# Reshaping a nanobody against an ArsR family regulator

The target is an ArsR family transcriptional regulator from Desulfovibrionaceae, possibly a single domain of it.

Target sequence: MAEKKGFDPDKLRTLIENGKTFSEIKDELDIAPATLKSHLLKLIQLDGKVYEIPEMGTRSFNPKVTKNGLKLSKQKVDALGFTEGKQVKIEKIADGEIKITQLD

Starting nanobody: EVQLVESGGGLVQPGGSLRLSCAASGRTFSVRFMGWYRQAPGKGRELVAGILTRSGMTGYADSVKGRFTISRDNAKNTLYLQMNSLRPEDTAVYYCAFLDESSGGYVGDPGNYWGQGTLVTVSS

Predicted structure:
């Protein structure tokens, strides 16, 4: 098995717990993106718990309101558990705060 | 409570393909990680593929990378594992399991995290 900067679970865990982004962790560990994903899977298995890295796999940053409105990417919509083709209900909770619920 | 049922296993020749399904019943929106695991006779359980539900990111064990593809279908509340280019060393009982961030561990009752699984045998 070729070594790609050995798996360091303690360092990876610490970087994740300190809120580092995928790019920051990748650069600090000096590993390829695919290697970081593999190491994350190893860490999840090792600890038996979920770890999530900001900006991993999808745009993790918050969308901006633009002149074209507020858009959620398909990847984010899928990750939030909404189903393509289903209608949603939008309810205002407060200024700047809404609730979106999938219908049927 | 979330209940998980694996299916799609069987006997296949080397180089063949199988698609495993994990049907979930119950509320899954608090689930943060969905994984496929396998256990060969006399060996420990190995996580082979997973999805982080918030980001949608997938990851694979090195032993299956490029051959296995994990996916989910939210409309059917089902997790899939497409297994291509199967090898004899892929022979195992395959299980799905979910991790819930709020519980800090596997979804399910203690002692019942793992079901019967689905047997995949790769043999000529």
């Amino acid at each position: 098995m070729a070594e790609k900067k050995g798996f360091d679970p303690d360092k990876l865990r610490t970087l994740i717990e300190n809120g580092k982004t995928f790019s920051e962790i990748k650069d600090e560990l000096d590993i390829a993106p695919a290697t970081l994903k593999s190491h994350l899977l190893k860490l999840i298995q090792l600890d038996g718990k979920v770890y999530e890295i900001p900006e991993m796999g999808t745009r993790s940053f918050n969308p901006k309101v633009t002149k074209n409105g507020l858009k959620l990417s398909k990847q984010k919509v899928d990750a939030l558990g909404f189903t393509e083709g289903k209608q949603v209900k939008i309810e205002k909770i407060a200024d700047g705060e809404i609730k979106i619920t999938q219908l049927d | 409570e979330v209940q998980l049922v694996e299916s799609g296993g069987g006997l296949v020749q080397p180089g063949g393909s199988l698609r495993l399904s994990c049907a979930a019943s119950g509320r899954t929106f608090s689930v943060r990680f969905m994984g496929w695991y396998r256990q060969a006779p006399g060996k420990g359980r190995e996580l082979v593929a997973g999805i982080l539900t918030r980001s949608g990111m997938t990851g694979y064990a090195d032993s299956v990378k490029g051959r296995f593809t994990i996916s989910r279908d939210n409309a059917k509340n089902t997790l899939y594992l497409q297994m291509n280019s199967l090898r004899p060393e892929d022979t195992a009982v395959y299980y799905c399991a979910f991790l819930d961030e709020s519980s800090g561990g596997y979804v399910g009752d203690p002692g019942n995290y793992w079901g019967q699984g689905t047997l995949v045998t790769v043999s000529s």

The site combines a helical surface, including target K37, L41, I44 and Q45, with a loop spanning G48 to I53. Initially, the binder's CDR1 and framework cover the helical side, CDR2 reaches target K37, E52 and M56, and CDR3 meets target K49 and V50.

All structures and binding effects here are computed, and none has been tested experimentally. Numbering runs sequentially along each chain, without an antibody scheme. Substitutions are always in the binder, and each mutant is made from and compared with the working design, the best so far.

## Mutant 1

In CDR2, R54 rests against target E52, while S55 grazes target M56, G57 and A79. What does R54H + S55L do?

Result: The mutant ranks worse. It cannot be placed reliably on the target, so neither substitution can be singled out.

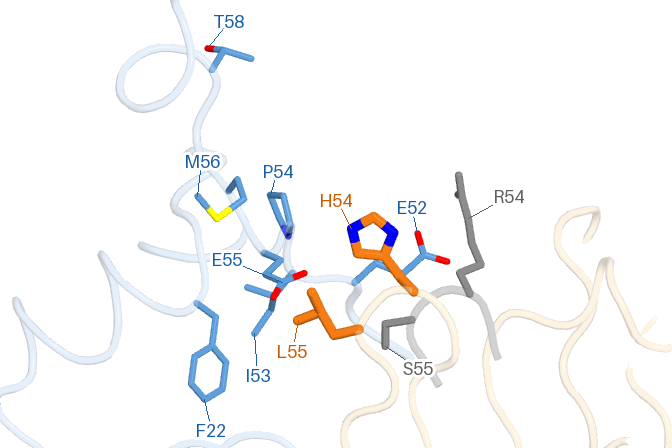
R54H + S55L near target E52 and M56, with old side chains gray, new ones orange and target residues blue. The close-ups each come from a single predicted structure, whose polar contacts are dashed; the text counts only contacts that most of the models share.

## Mutant 2

CDR2's G50 brushes target L41, L52 leans on target M56, and T53 has no consistent partner. How does G50W + L52S + T53Y fare?

Result: It scores far below the working design, and its position is uncertain. Tryptophan may need room that glycine's location cannot offer, though the other changes could also contribute.

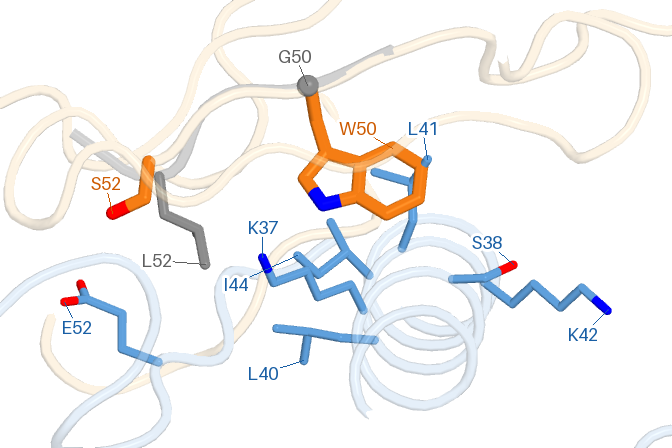
G50W and L52S near target L41, I44 and E52.

## Mutant 3

CDR1's F33 covers target L41 and I44, while L52 and R54 meet target M56 and E52, respectively. What follows from F33W + L52T + R54I?

Result: Binding is predicted to be much weaker. Several contacting side chains change at once, and no dependable model shows which matters.

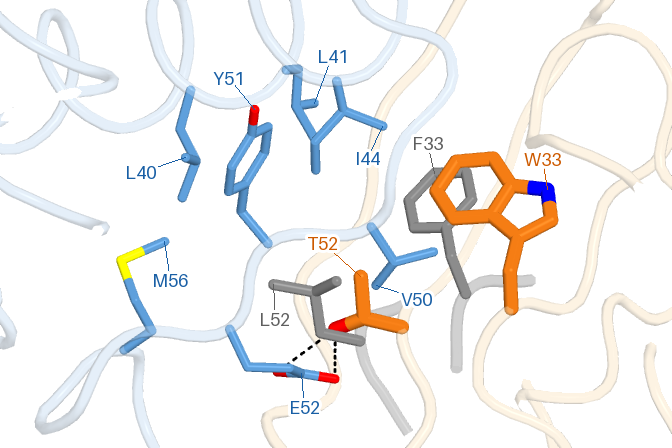
F33W and L52T near target L41, I44 and M56.

## Mutant 4

T53 in CDR2 makes no lasting target contact. Does the more hydrophobic T53I matter?

Result: The ranking hardly moves. Isoleucine only skims target A79, probably burying too little surface to help.

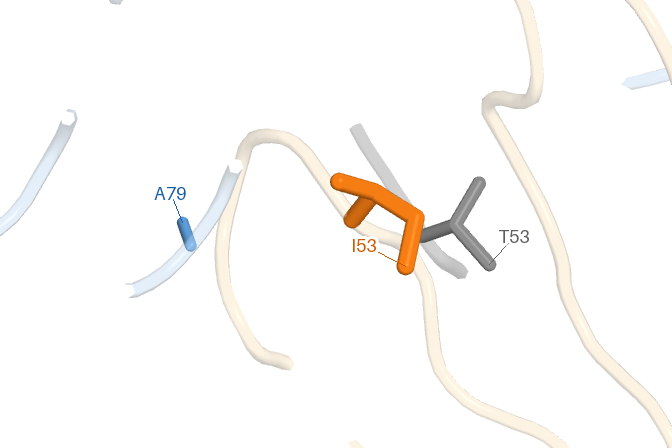
T53I beside target A79.

## Mutant 5

In CDR3, L99 lies against target K49 and V50, and G105 grazes target G48. What about L99K + G105H?

Result: The predicted effect is roughly neutral. Binder K99 keeps the contact with target V50, and H105 hydrogen-bonds to the backbone of target D47, but binder R32 leaves V50. Gains and losses may cancel.

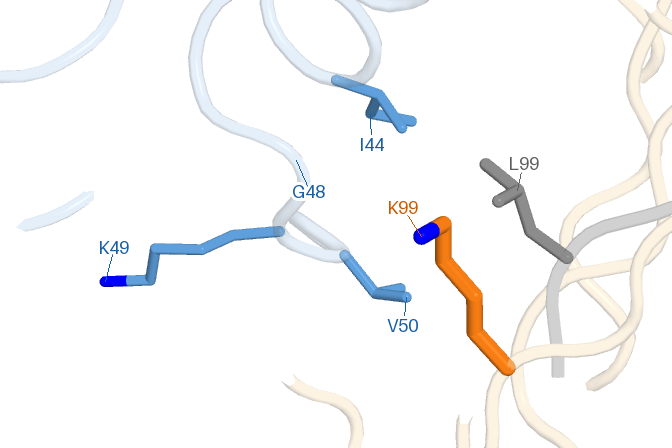
L99K near target K49 and V50.

## Mutant 6

L52 touches target M56, while CDR3's G104 and G105 skim target G48, with G104 also near K49. How does L52W + G104T + G105R compare?

Result: It ranks far worse, with no trustworthy binding position. Added bulk in both loops could crowd the interface, and losing the glycines could restrict CDR3's shape.

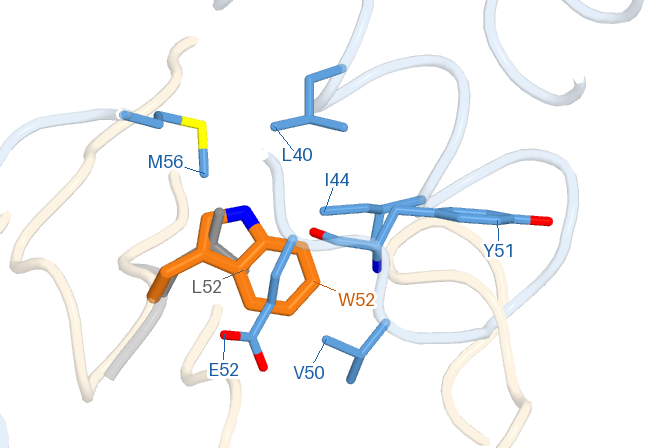
L52W near target V50, E52 and M56.

## Mutant 7

What does L52S do alone, replacing the leucine that rests on target M56?

Result: The mutant is predicted to bind more weakly and cannot be positioned with confidence. Small, polar serine probably gives up useful hydrophobic contact. Threonine and tryptophan also appeared in weaker mutants, suggesting that leucine's particular size and shape suit this spot.

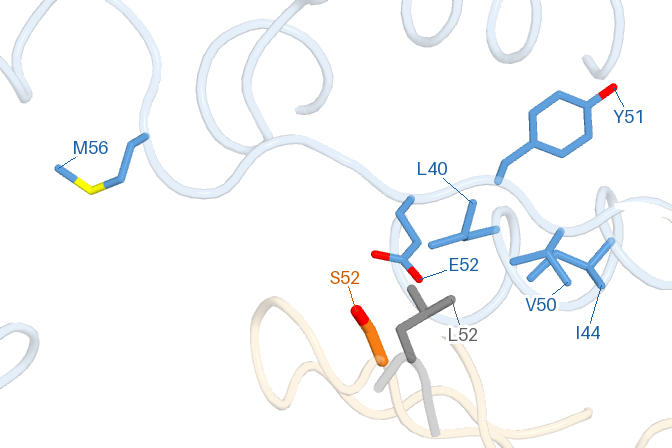
L52S near target E52 and M56.

## Mutant 8

L99 sits against target K49 and V50. What happens with the shorter side chain of L99V?

Result: The predicted effect is positive, and this becomes the working design. Binder V99 retains target V50, although R32 loses it. Binder G105 gains a backbone-to-backbone hydrogen bond with target V50, Y106 meets target K49, and framework L47 reaches target I44. Compact valine may let CDR3 settle closer than leucine or lysine allows.

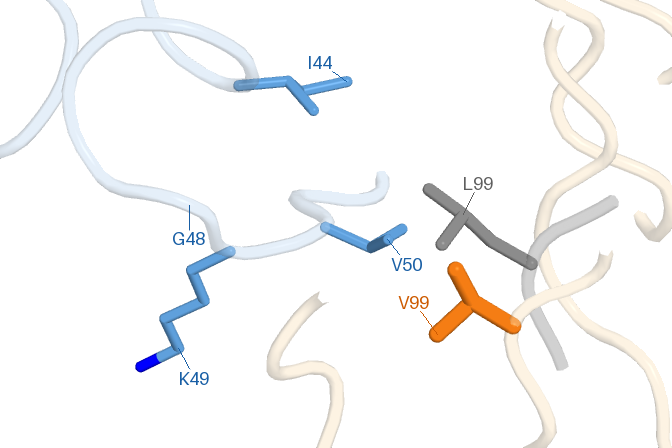
L99V near target K49 and V50.

## Mutant 9

F33 now touches target L41, I44 and V50, and G105 bonds to the V50 backbone. How does F33W + G105H fare?

Result: It scores below the working design. Binder W33 keeps phenylalanine's partners, but H105 disengages. Binder V107 also loses a backbone hydrogen bond with target G48, and L47 leaves target I44. This suggests histidine disturbs CDR3's closer fit, although neither substitution is isolated.

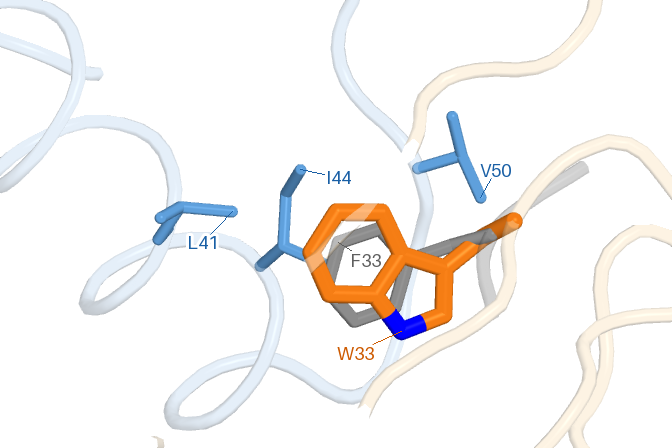
F33W beside target L41, I44 and V50.

## Mutant 10

S55 in CDR2 currently has no regular target partner. What does S55N change?

Result: Predicted binding stays about the same. Asparagine hydrogen-bonds to the backbone of target I53, but that may only replace a bond to water.

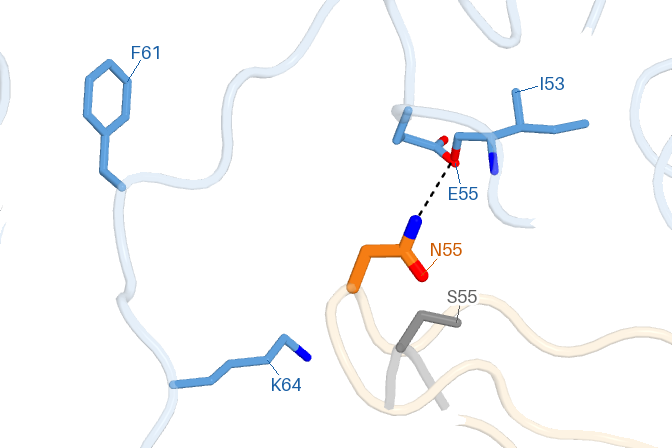
S55N near target I53 and F61.

## Mutant 11

Neighboring G56 also lacks a persistent contact. Does the negative charge of G56D make a difference?

Result: The mutant scores about level. Aspartate finds no partner either, so its charge probably remains in solvent.

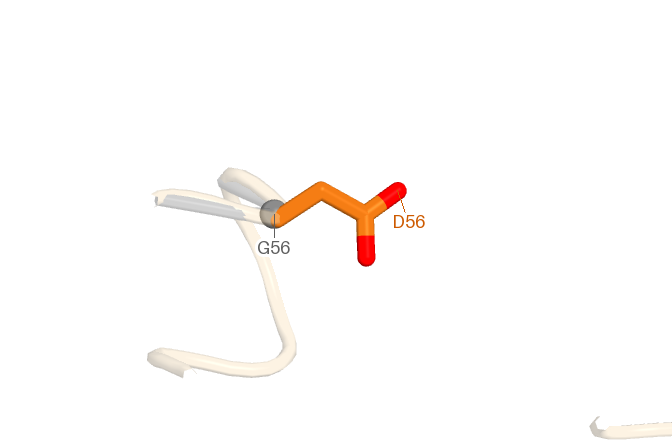
G56D, with no target residue close enough to draw.

## Mutant 12

CDR1's R32 makes only glancing contact with target E52. How does R32Y compare?

Result: It ranks about the same. Tyrosine lies against target V50 and E52, while binder F33 loses target L41, so one contact may be traded for another.

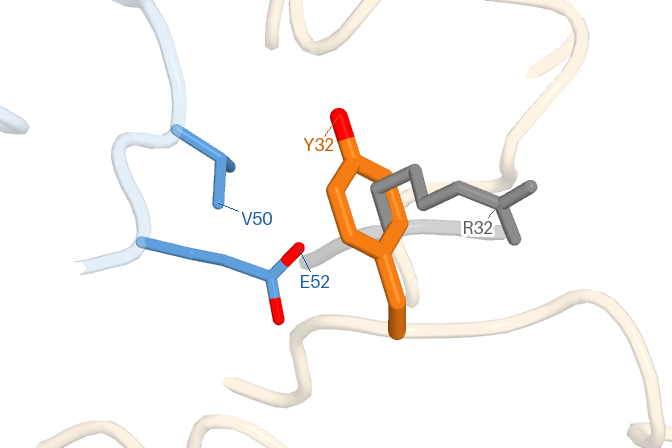
R32Y beside target V50 and E52.

## Mutant 13

G50 brushes target L41, L52 now rests on target E52, and G105 bonds to the target V50 backbone. What does G50Y + L52H + G105L do?

Result: The predicted effect is strongly negative, and the binding position is unresolved. Replacing both glycines and the leucine could spoil the fit in several places.

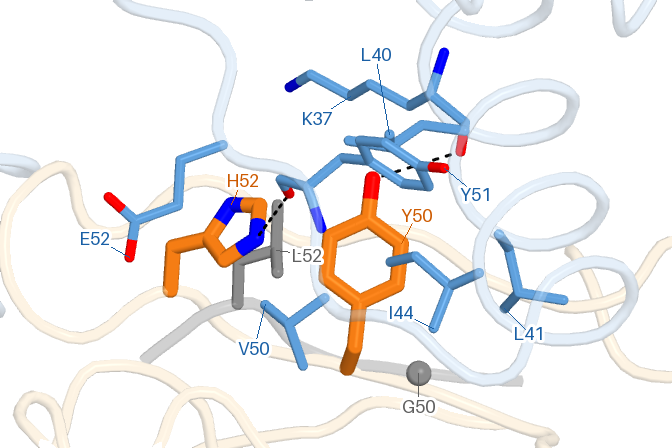
G50Y and L52H near target L41, V50 and E52.

## Mutant 14

R54 now forms a salt bridge with target E52, G104 skims target K49, and G105 bonds to target V50. What about R54E + G104R + G105N?

Result: This mutant is predicted to bind far worse, and no reliable arrangement emerges. Glutamate could repel target E52, but the glycine replacements may matter as much.

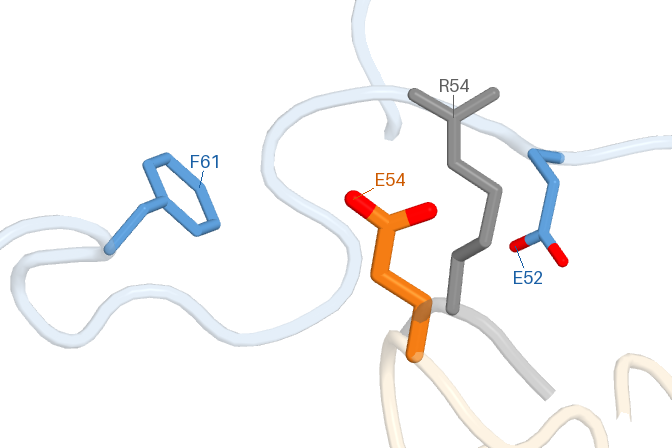
R54E near target E52 and F61.

## Mutant 15

R54K keeps the positive charge at the salt bridge with target E52. What is its effect?

Result: The score is essentially unchanged. Lysine only grazes target E52, Q75 and A79, suggesting that the bridge itself is dispensable.

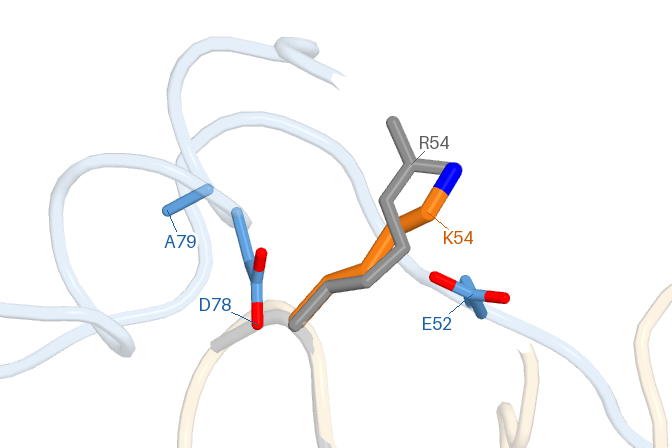
R54K near target E52, D78 and A79.

## Mutant 16

In CDR2, T58 lightly touches target K37, and G59 skims target K37 and L41. How does T58I + G59L fare?

Result: It is predicted to bind more tightly and becomes the working design. Binder L59 nestles against target K37, L40 and L41, while I58 meets target Q75 and A79.

Binder I51 also reaches target A79, R72 hydrogen-bonds to that residue's backbone, and S55 gains a backbone hydrogen bond with target K76. Binder F33 loses target L41 and I44. The added hydrophobic burial probably outweighs that loss, though the credit belongs to the pair.

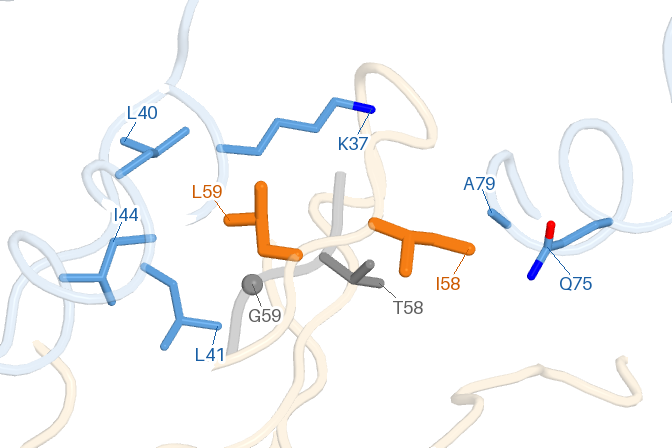
T58I + G59L near target K37, L40, L41, Q75 and A79.

## Mutant 17

F33 now leans on target V50 alone. What follows from F33R?

Result: The mutant scores far below the working design and cannot be placed reliably. A charged, flexible side chain is probably a poor substitute for an aromatic ring on this hydrophobic patch.

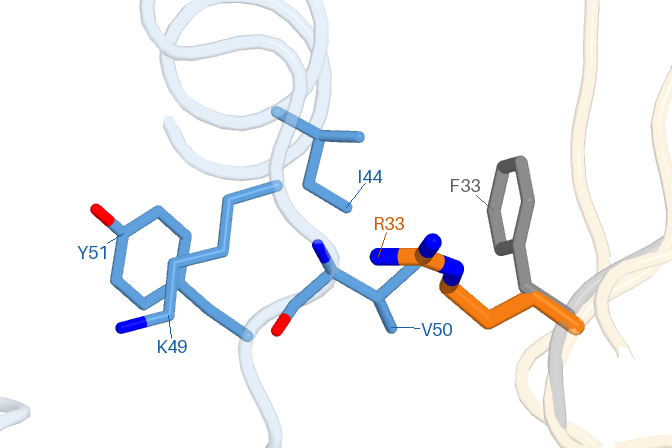
F33R near target I44, K49 and V50.

## Mutant 18

F33 touches target V50, S55 has its backbone hydrogen bond with target K76, and G56 grazes target K76, A79 and L80. What does F33W + S55N + G56D do?

Result: It ranks better and is carried forward. Binder W33 spans target I44 and V50, N55 rests on target F61, and D56 has no stable partner. Binder I51 and R72 release target A79, and I58 leaves target Q75.

The larger ring may restore coverage of target I44. S55N and G56D were each neutral on an earlier design, but tryptophan is never tested alone, so the gain cannot be assigned to it.

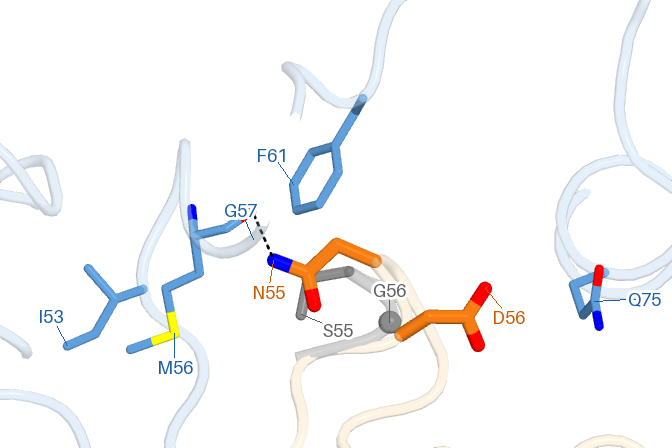
S55N and G56D near target I53, M56 and F61.

## What does this target want from a binder?

The best design carries F33W + S55N + G56D + T58I + G59L + L99V. It ranks far better than the start, with a moderately confident predicted interface.

Final nanobody: EVQLVESGGGLVQPGGSLRLSCAASGRTFSVRWMGWYRQAPGKGRELVAGILTRNDMILYADSVKGRFTISRDNAKNTLYLQMNSLRPEDTAVYYCAFVDESSGGYVGDPGNYWGQGTLVTVSS

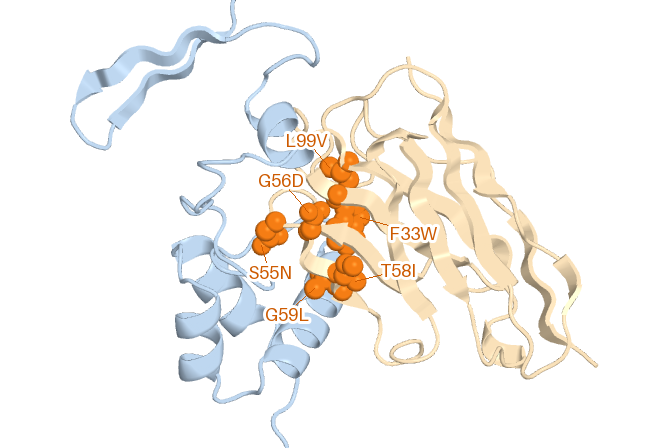
The final complex, with the target pale blue, the binder pale orange and changed side chains as orange spheres.

The predictions favor hydrophobic coverage of target L40, L41, I44 and V50. In the binder, that means an aromatic ring at 33, compact valine at 99 and leucines at 47 and 59, the last introduced together with I58. They also favor keeping binder L52, which ends up against target E52.

Along the target loop, the favored designs use backbone hydrogen bonds, from binder G105 to target V50 and from V107 to target G48, with binder Y106 against target K49. On the helical side, binder R45 and L47 make backbone hydrogen bonds with target Q45, and D62 pairs with target S38 and K42. Binder M57 covers target F22 and K37, while R54 and N55 rest on target F61.

The predictions argue against arginine at binder position 33 and serine at 52. More tentatively, since these changes came only in combinations, they disfavor large rings at 50, a negative charge at 54, and replacing G104 or G105 once CDR3 lies along the target loop. An isolated new contact at the edge of the site brings little predicted benefit.